# Fitting a nanobody to an acyl-CoA thioester hydrolase

The binder covers a largely helical patch on an acyl-CoA thioester hydrolase from Pseudomonadota, where a helix near the end of the chain lies beside an earlier one. All structures and binding outcomes here are computed, not measured.

Target sequence: METLKAVAHPWLCDAMGHMNVRFYTAFFDDASSFFVGGLGGGVDQLADAHLGWADVRHVVEFREEIRSGGLLRVCTRVIKVGRTSLTFQHELTGPCGNLHATMEVVSVMFDLEKRQAVPLPDTIRTAAEHLLSQQVD

Starting nanobody: EVQLVESGGGLVQTGDSLRLSCAASGSTFSSIFTAWFRQAPGKQRELVARVSKNGKTYYADFAKVRFTISRDTAKQTVYLQMSSLRPEDTAVYYCAVFPGLFIYWGQGTQVTVSS

Here is the predicted structure of the unmutated complex.
Amino acid sequence: METLKAVAHPWLCDAMGHMNVRFYTAFFDDASSFFVGGLGGGVDQLADAHLGWADVRHVVEFREEIRSGGLLRVCTRVIKVGRTSLTFQHELTGPCGNLHATMEVVSVMFDLEKRQAVPLPDTIRTAAEHLLSQQVD
Amino acid sequence: EVQLVESGGGLVQTGDSLRLSCAASGSTFSSIFTAWFRQAPGKQRELVARVSKNGKTYYADFAKVRFTISRDTAKQTVYLQMSSLRPEDTAVYYCAVFPGLFIYWGQGTQVTVSS
Repeated sequence: METLKAVAHPWLCDAMGHMNVRFYTAFFDDASSFFVGGLGGGVDQLADAHLGWADVRHVVEFREEIRSGGLLRVCTRVIKVGRTSLTFQHELTGPCGNLHATMEVVSVMFDLEKRQAVPLPDTIRTAAEHLLSQQVD
Repeated sequence: EVQLVESGGGLVQTGDSLRLSCAASGSTFSSIFTAWFRQAPGKQRELVARVSKNGKTYYADFAKVRFTISRDTAKQTVYLQMSSLRPEDTAVYYCAVFPGLFIYWGQGTQVTVSS
């Protein structure tokens, strides 16, 4: 599902006109925020319960350089729904569907007061499991 | 834009039955994942039952025996039949649909079960 649209603005690019790798991660972080927010797990949605996400693993693969001015989108899919964690993958693509990069994220639901992992809330688990069931191939 | 309207809540006695209804507009239930949740005061919202777009149903453990989720595709309505109600079933019951990235909630209907 689409979680971000972006532009490779010239100020994000190096002298060769290619987007710097740090901004790939910035777009993936934005996409993560939209994705978990759509599951009912955004910052404002978790605030009253004193819950938050703690990313514990990122795996980034770079495939194709992004040219200055390029139109970009991120699509996100669920990989695994754990007891306390959610694993999802972002794909950053151009307008013709060419793959620029991917990032796999493992994120843990965290009790911010007790500073420990807790089970995913039912609303988030239900939404994530639904998406996972629809994505199989 | 999906709009959901729950109905059928109320005050009942232990052992009674209720049927909750959720009517949707702007979409088709046959293509949308639909669920019932409930929230008691001071507690987190919890899953009661869900029905997938292909009609498969799933229930929380407390609901498996006493509650039945169903839908009427022609009326774009999902139902929760509740039987053998207990005081611990007292909550606001919410209909939810998951057409994509965002969850859409109804306004909720209060169910109160007295002893």

Residues are numbered sequentially along each chain, not by an antibody scheme. Each step mutates the parent, the best nanobody so far.

## 1. F33S/R50K/I103L

Phe33 in CDR1 rests on target Thr126 and His130, while Arg50 (CDR2) and Ile103 (CDR3) only graze the target. Should we worry about F33S/R50K/I103L?

Prediction: Yes, binding is expected to worsen. No reliable pose emerges to show which mutation is responsible, and the parent stays.

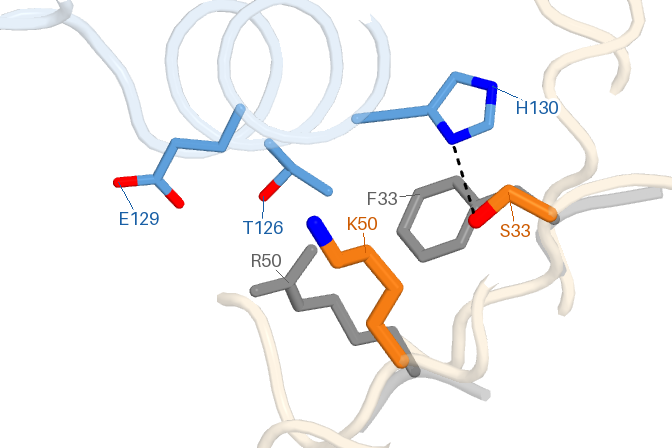
F33S/R50K, with old side chains gray, new ones orange, and target Thr126, Glu129 and His130 blue. Here and below, any dashes link polar atoms that lie close in one sampled model; some don't hold up in repeat predictions, and the text doesn't count them.

## 2. F33L/T34V

Phe33 lies against target Thr126 and His130; its CDR1 neighbor Thr34 makes no lasting contact. Does F33L/T34V bind more tightly than the parent?

Prediction: Yes, far more tightly, and it becomes the parent. Leu33 keeps the His130 contact. In CDR3, Phe102 gains a backbone-to-backbone hydrogen bond with target Gly38, while Leu101 leaves target Met1. The smaller leucine may let the binder settle differently, though Val34 could also contribute.

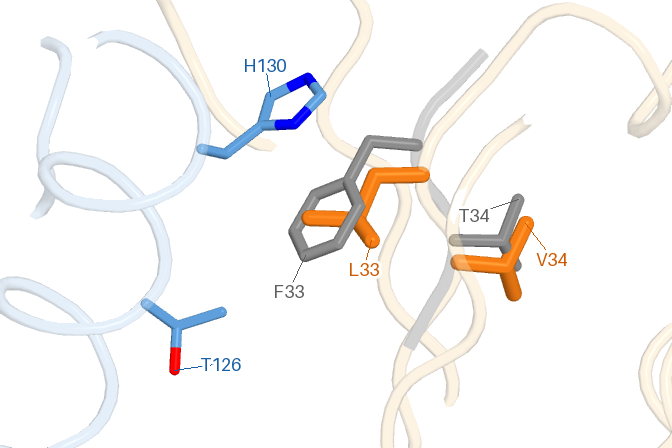
F33L/T34V with target Thr126 and His130.

## 3. L33V/G100N/F102I

Leu33 touches target His130. In CDR3, Gly100 skims target Met1 and Leu131, and Phe102 holds target Gly38. Does L33V/G100N/F102I grip more firmly?

Prediction: Seemingly not; its grip loosens greatly, and the parent stays. Without a dependable pose, the cause is unclear, though valine and isoleucine branch close to the backbone and may fit poorly.

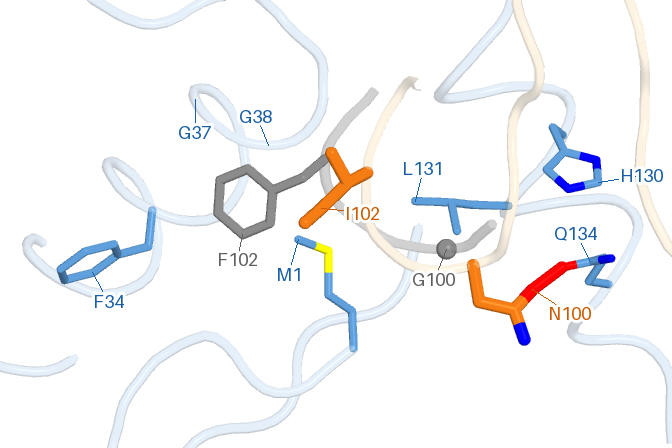
G100N/F102I with target Met1, Gly38 and Leu131.

## 4. K53D/P99D/F102Q

Lys53 (CDR2) and Pro99 (CDR3) have no steady partner, whereas Phe102 leans on and hydrogen-bonds to target Gly38. Suppose we introduce K53D/P99D/F102Q: what happens to binding?

Prediction: It probably weakens, so the parent stays. Asp53 brushes target Gln134, and Gln102 loses the Gly38 bond. Binder Phe98 trades target Thr126 and a hydrogen bond to His130 for Leu39 and Leu131, while binder Leu101 trades Phe35 for Met1. This may be a poorer seat for CDR3.

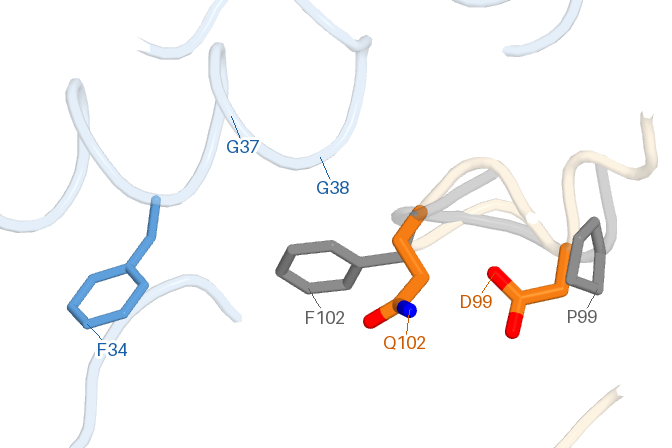
P99D/F102Q with target Phe34, Gly37 and Gly38.

## 5. F98M/F102L

Phe98 in CDR3 covers target Thr126, Ala127 and His130, with a backbone hydrogen bond to the last. Phe102 holds target Gly38. Is binding preserved, improved or reduced after F98M/F102L?

Prediction: Sharply reduced, and the parent stays. Met98 reaches target Leu131 but loses Thr126 and the hydrogen bond, and Leu102 hardly meets Gly38. Flat rings may suit these small target residues better.

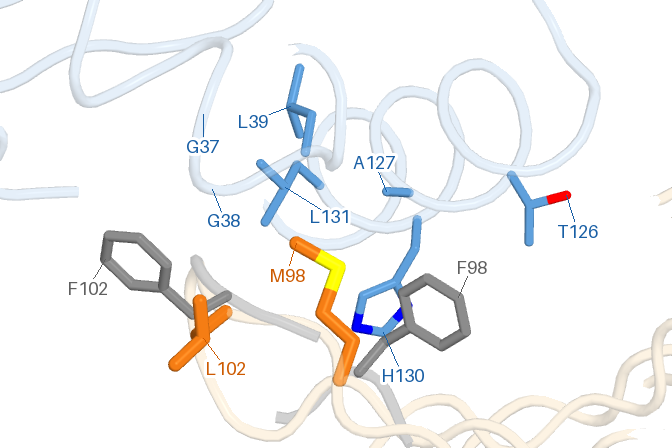
F98M/F102L with target Gly38, Thr126, Ala127, His130 and Leu131.

## 6. L33Y/R50T/L101M

Leu33 meets target His130, Arg50 now forms a salt bridge with target Glu129, and Leu101 nestles against target Phe35 and Gly38. What happens to affinity with L33Y/R50T/L101M?

Prediction: It falls steeply, with no trustworthy pose, so the parent stays. Neutral threonine cannot form the salt bridge, and tyrosine may crowd His130; either could contribute.

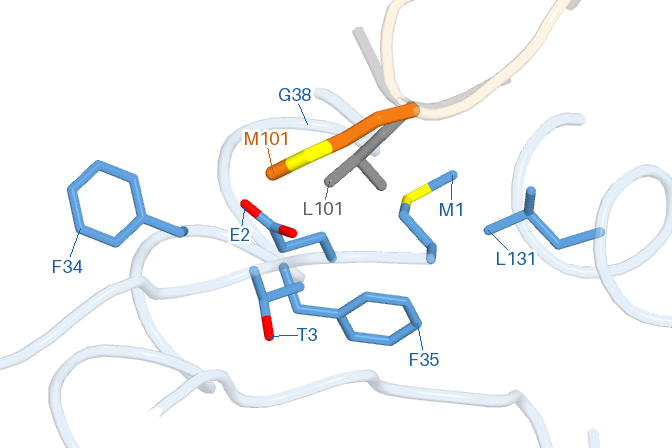
L101M with target Met1, Phe35 and Gly38.

## 7. I32N/S52D

Neither Ile32 (CDR1) nor Ser52 (CDR2) consistently touches the target. Is I32N/S52D any cause for concern?

Prediction: No, it should enhance binding, and it becomes the parent. Neither new residue makes a steady contact, although binder Leu101 regains target Met1. The contacts offer no direct explanation.

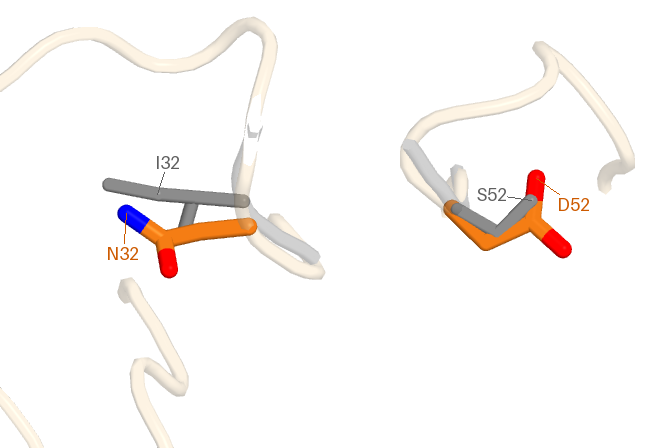
I32N/S52D, with no target residue close enough to draw.

## 8. S30D/F102Q/I103T

Ser30 in CDR1 has no regular partner, Phe102 holds target Gly38, and Ile103 skims both target helices. Does S30D/F102Q/I103T bind more tightly than the parent?

Prediction: No, much less tightly, so the parent stays. Asp30 finds no partner, Gln102 and Thr103 only graze Gly38, and the backbone bond to it disappears. Making both CDR3 residues polar may remove too much hydrophobic cover.

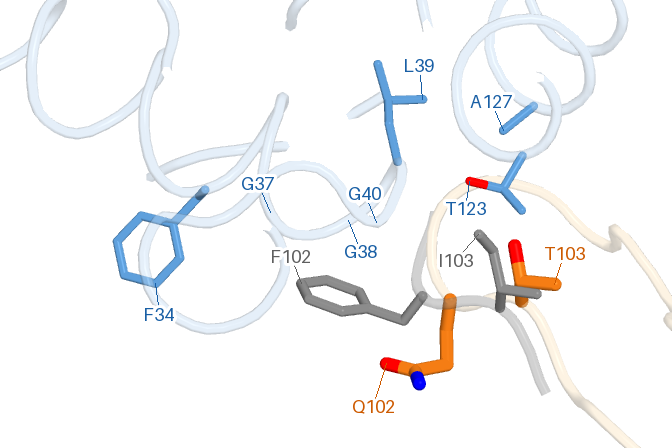
F102Q/I103T with target Gly38, Leu39, Thr123 and Ala127.

## 9. K53D/P99E/F102N

Lys53 and Pro99 still lack stable contacts, and Phe102 still holds target Gly38. Does K53D/P99E/F102N hold on more tightly?

Prediction: Seemingly yes, and it becomes the parent. Asn102 only brushes Gly38, Asp53 grazes target His130 and Gln134, and Glu99 has no partner. Elsewhere in the binder, Ser31 gains a backbone hydrogen bond to target Gln134, Ile103 settles on target Leu39, and Phe98 reaches target Thr123 but loses its His130 bond. These gains may outweigh the losses. Step 4 also includes K53D, so the difference lies at binder positions 99 and 102, or in the mutations inherited from step 7.

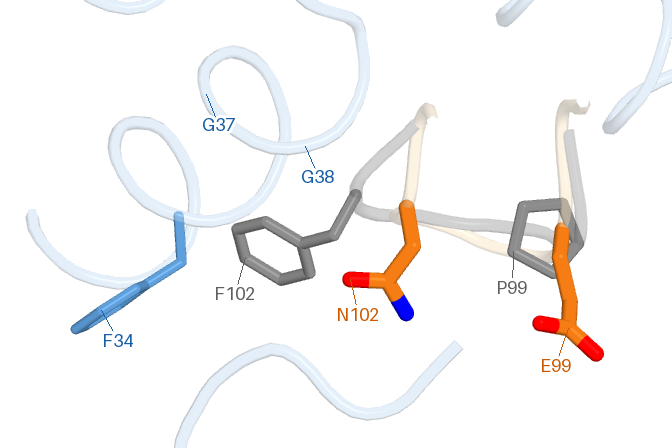
P99E/F102N with target Phe34, Gly37 and Gly38.

## 10. N32K/R50K

Asn32 now lightly touches target His130, and Arg50 pairs with target Glu129. Does N32K/R50K preserve, improve or reduce binding?

Prediction: Binding is roughly preserved, and the parent stays. Lys32 still skims His130 and Lys50 keeps the salt bridge, suggesting that either positive side chain can serve at position 50.

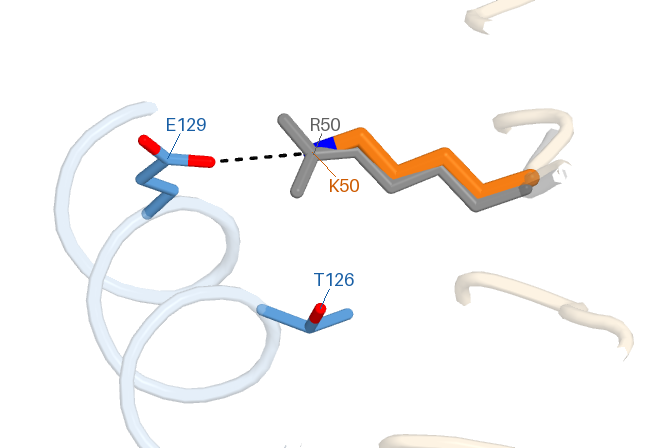
R50K with target Thr126 and Glu129.

## 11. R50Y/L101H

Arg50 bridges to target Glu129, while Leu101 sits among target Met1, Phe35, Gly38 and Leu39. How does affinity respond to R50Y/L101H?

Prediction: It drops sharply, the pose is uncertain, and the parent stays. Tyrosine lacks the positive charge, and polar histidine probably suits the greasy patch poorly, but their effects cannot be separated.

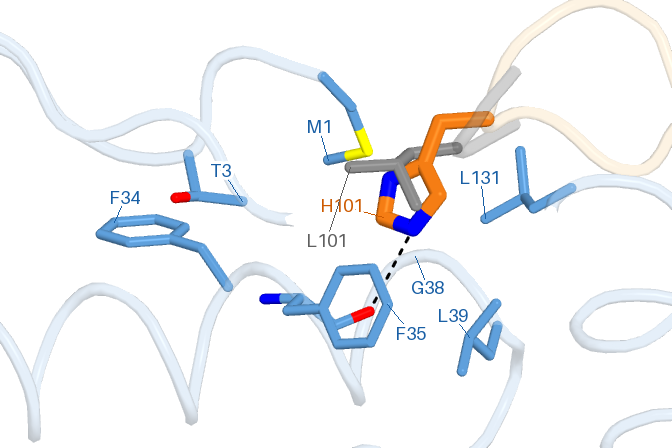
L101H with target Met1, Phe35, Gly38 and Leu39.

## 12. F98G/L101I/I103R

Phe98 spans target Thr123, Thr126 and Ala127, Leu101 occupies the patch around target Phe35, and Ile103 touches target Leu39. Should F98G/L101I/I103R worry us?

Prediction: Yes, binding is expected to be far worse, so the parent stays. No pose is convincing. Removing a ring and putting a charge beside Leu39 plausibly disrupts the interface's hydrophobic center.

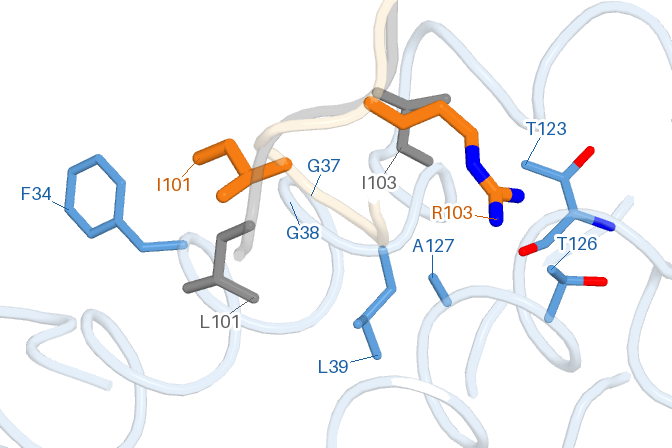
L101I/I103R, laid onto the parent's pose, with target Gly38, Leu39, Thr123 and Ala127.

## 13. L33I/N102Y

Leu33 rests on target His130, and Asn102 just reaches target Gly38. Does L33I/N102Y bind more tightly than the parent?

Prediction: No, less tightly, and the parent stays. Both new residues keep those contacts, and binder Phe98 even regains its packing and hydrogen bond with His130. The contacts do not explain the decline.

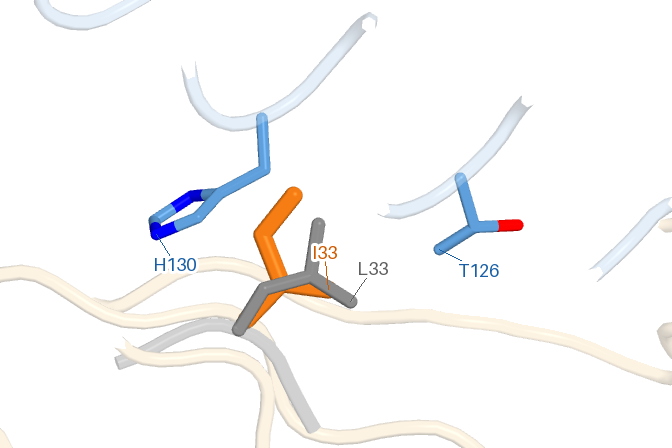
L33I with target Thr126 and His130.

## 14. L33A/F98H

Leu33 and Phe98 together cover target Thr123, Thr126, Ala127 and His130. Does L33A/F98H take a firmer hold?

Prediction: Seemingly not; its hold loosens greatly, with no clear pose, and the parent stays. A short alanine and a more polar ring probably cover this helix less well.

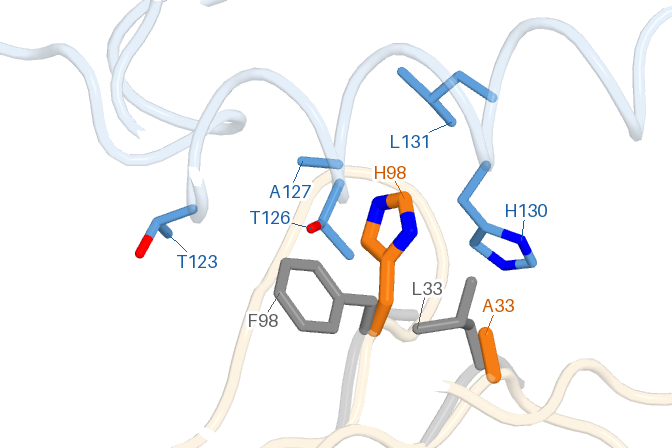
L33A/F98H, laid onto the parent's pose, with target Thr123, Thr126, Ala127 and His130.

## 15. L33Q/R50S/D53N

Leu33 contacts target His130, Arg50 pairs with target Glu129, and Asp53 grazes target His130 and Gln134. Suppose we introduce L33Q/R50S/D53N: what becomes of binding?

Prediction: It probably weakens a great deal, so the parent stays. No reliable pose is found; losing both a hydrophobic contact and the salt bridge is a plausible cause.

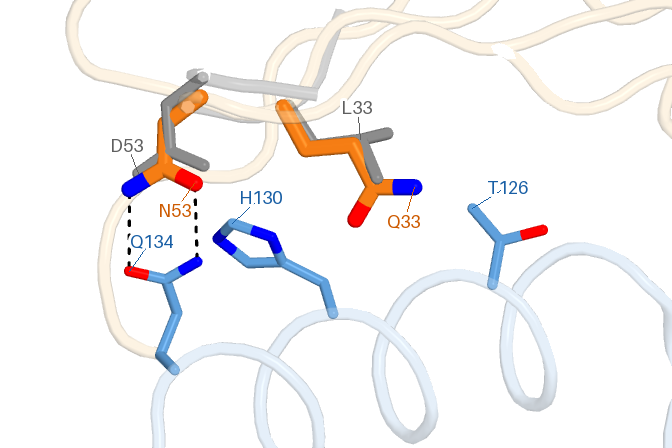
L33Q/D53N with target Thr126, His130 and Gln134.

## What this target wants

The best design comes from step 9 and carries I32N/F33L/T34V/S52D/K53D/P99E/F102N. It is predicted to bind far better than the start, through a confidently modelled interface.

Final nanobody: EVQLVESGGGLVQTGDSLRLSCAASGSTFSSNLVAWFRQAPGKQRELVARVDDNGKTYYADFAKVRFTISRDTAKQTVYLQMSSLRPEDTAVYYCAVFEGLNIYWGQGTQVTVSS

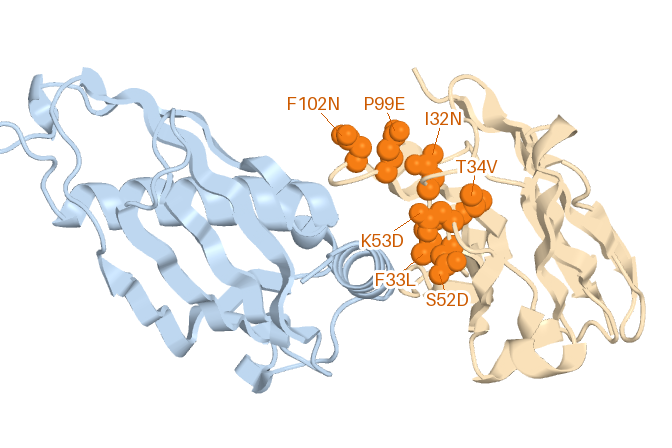
The final complex, with the target pale blue, the binder pale orange, and side chains that differ from the start as orange spheres.

The predictions favor a hydrophobic center in CDR3: Phe98 on target Thr123, Thr126 and Ala127, Leu101 among target Met1, Phe35, Gly38 and Leu39, and Ile103 on Leu39. Beside it, they favor leucine at binder position 33 against target His130, and a positive side chain at 50 facing target Glu129. Framework Phe37, Leu47 and Trp105, never mutated here, cover the area around target Asp122 and Thr123, while binder Ser31 hydrogen-bonds to target Gln134.

The predictions disfavor combinations that replace binder Leu33, Phe98, Leu101 or Ile103, or remove the charge at 50. Binder position 102 seems to depend on context, with phenylalanine and asparagine each appearing in improved designs. Because every step changes several residues, these preferences remain inferences.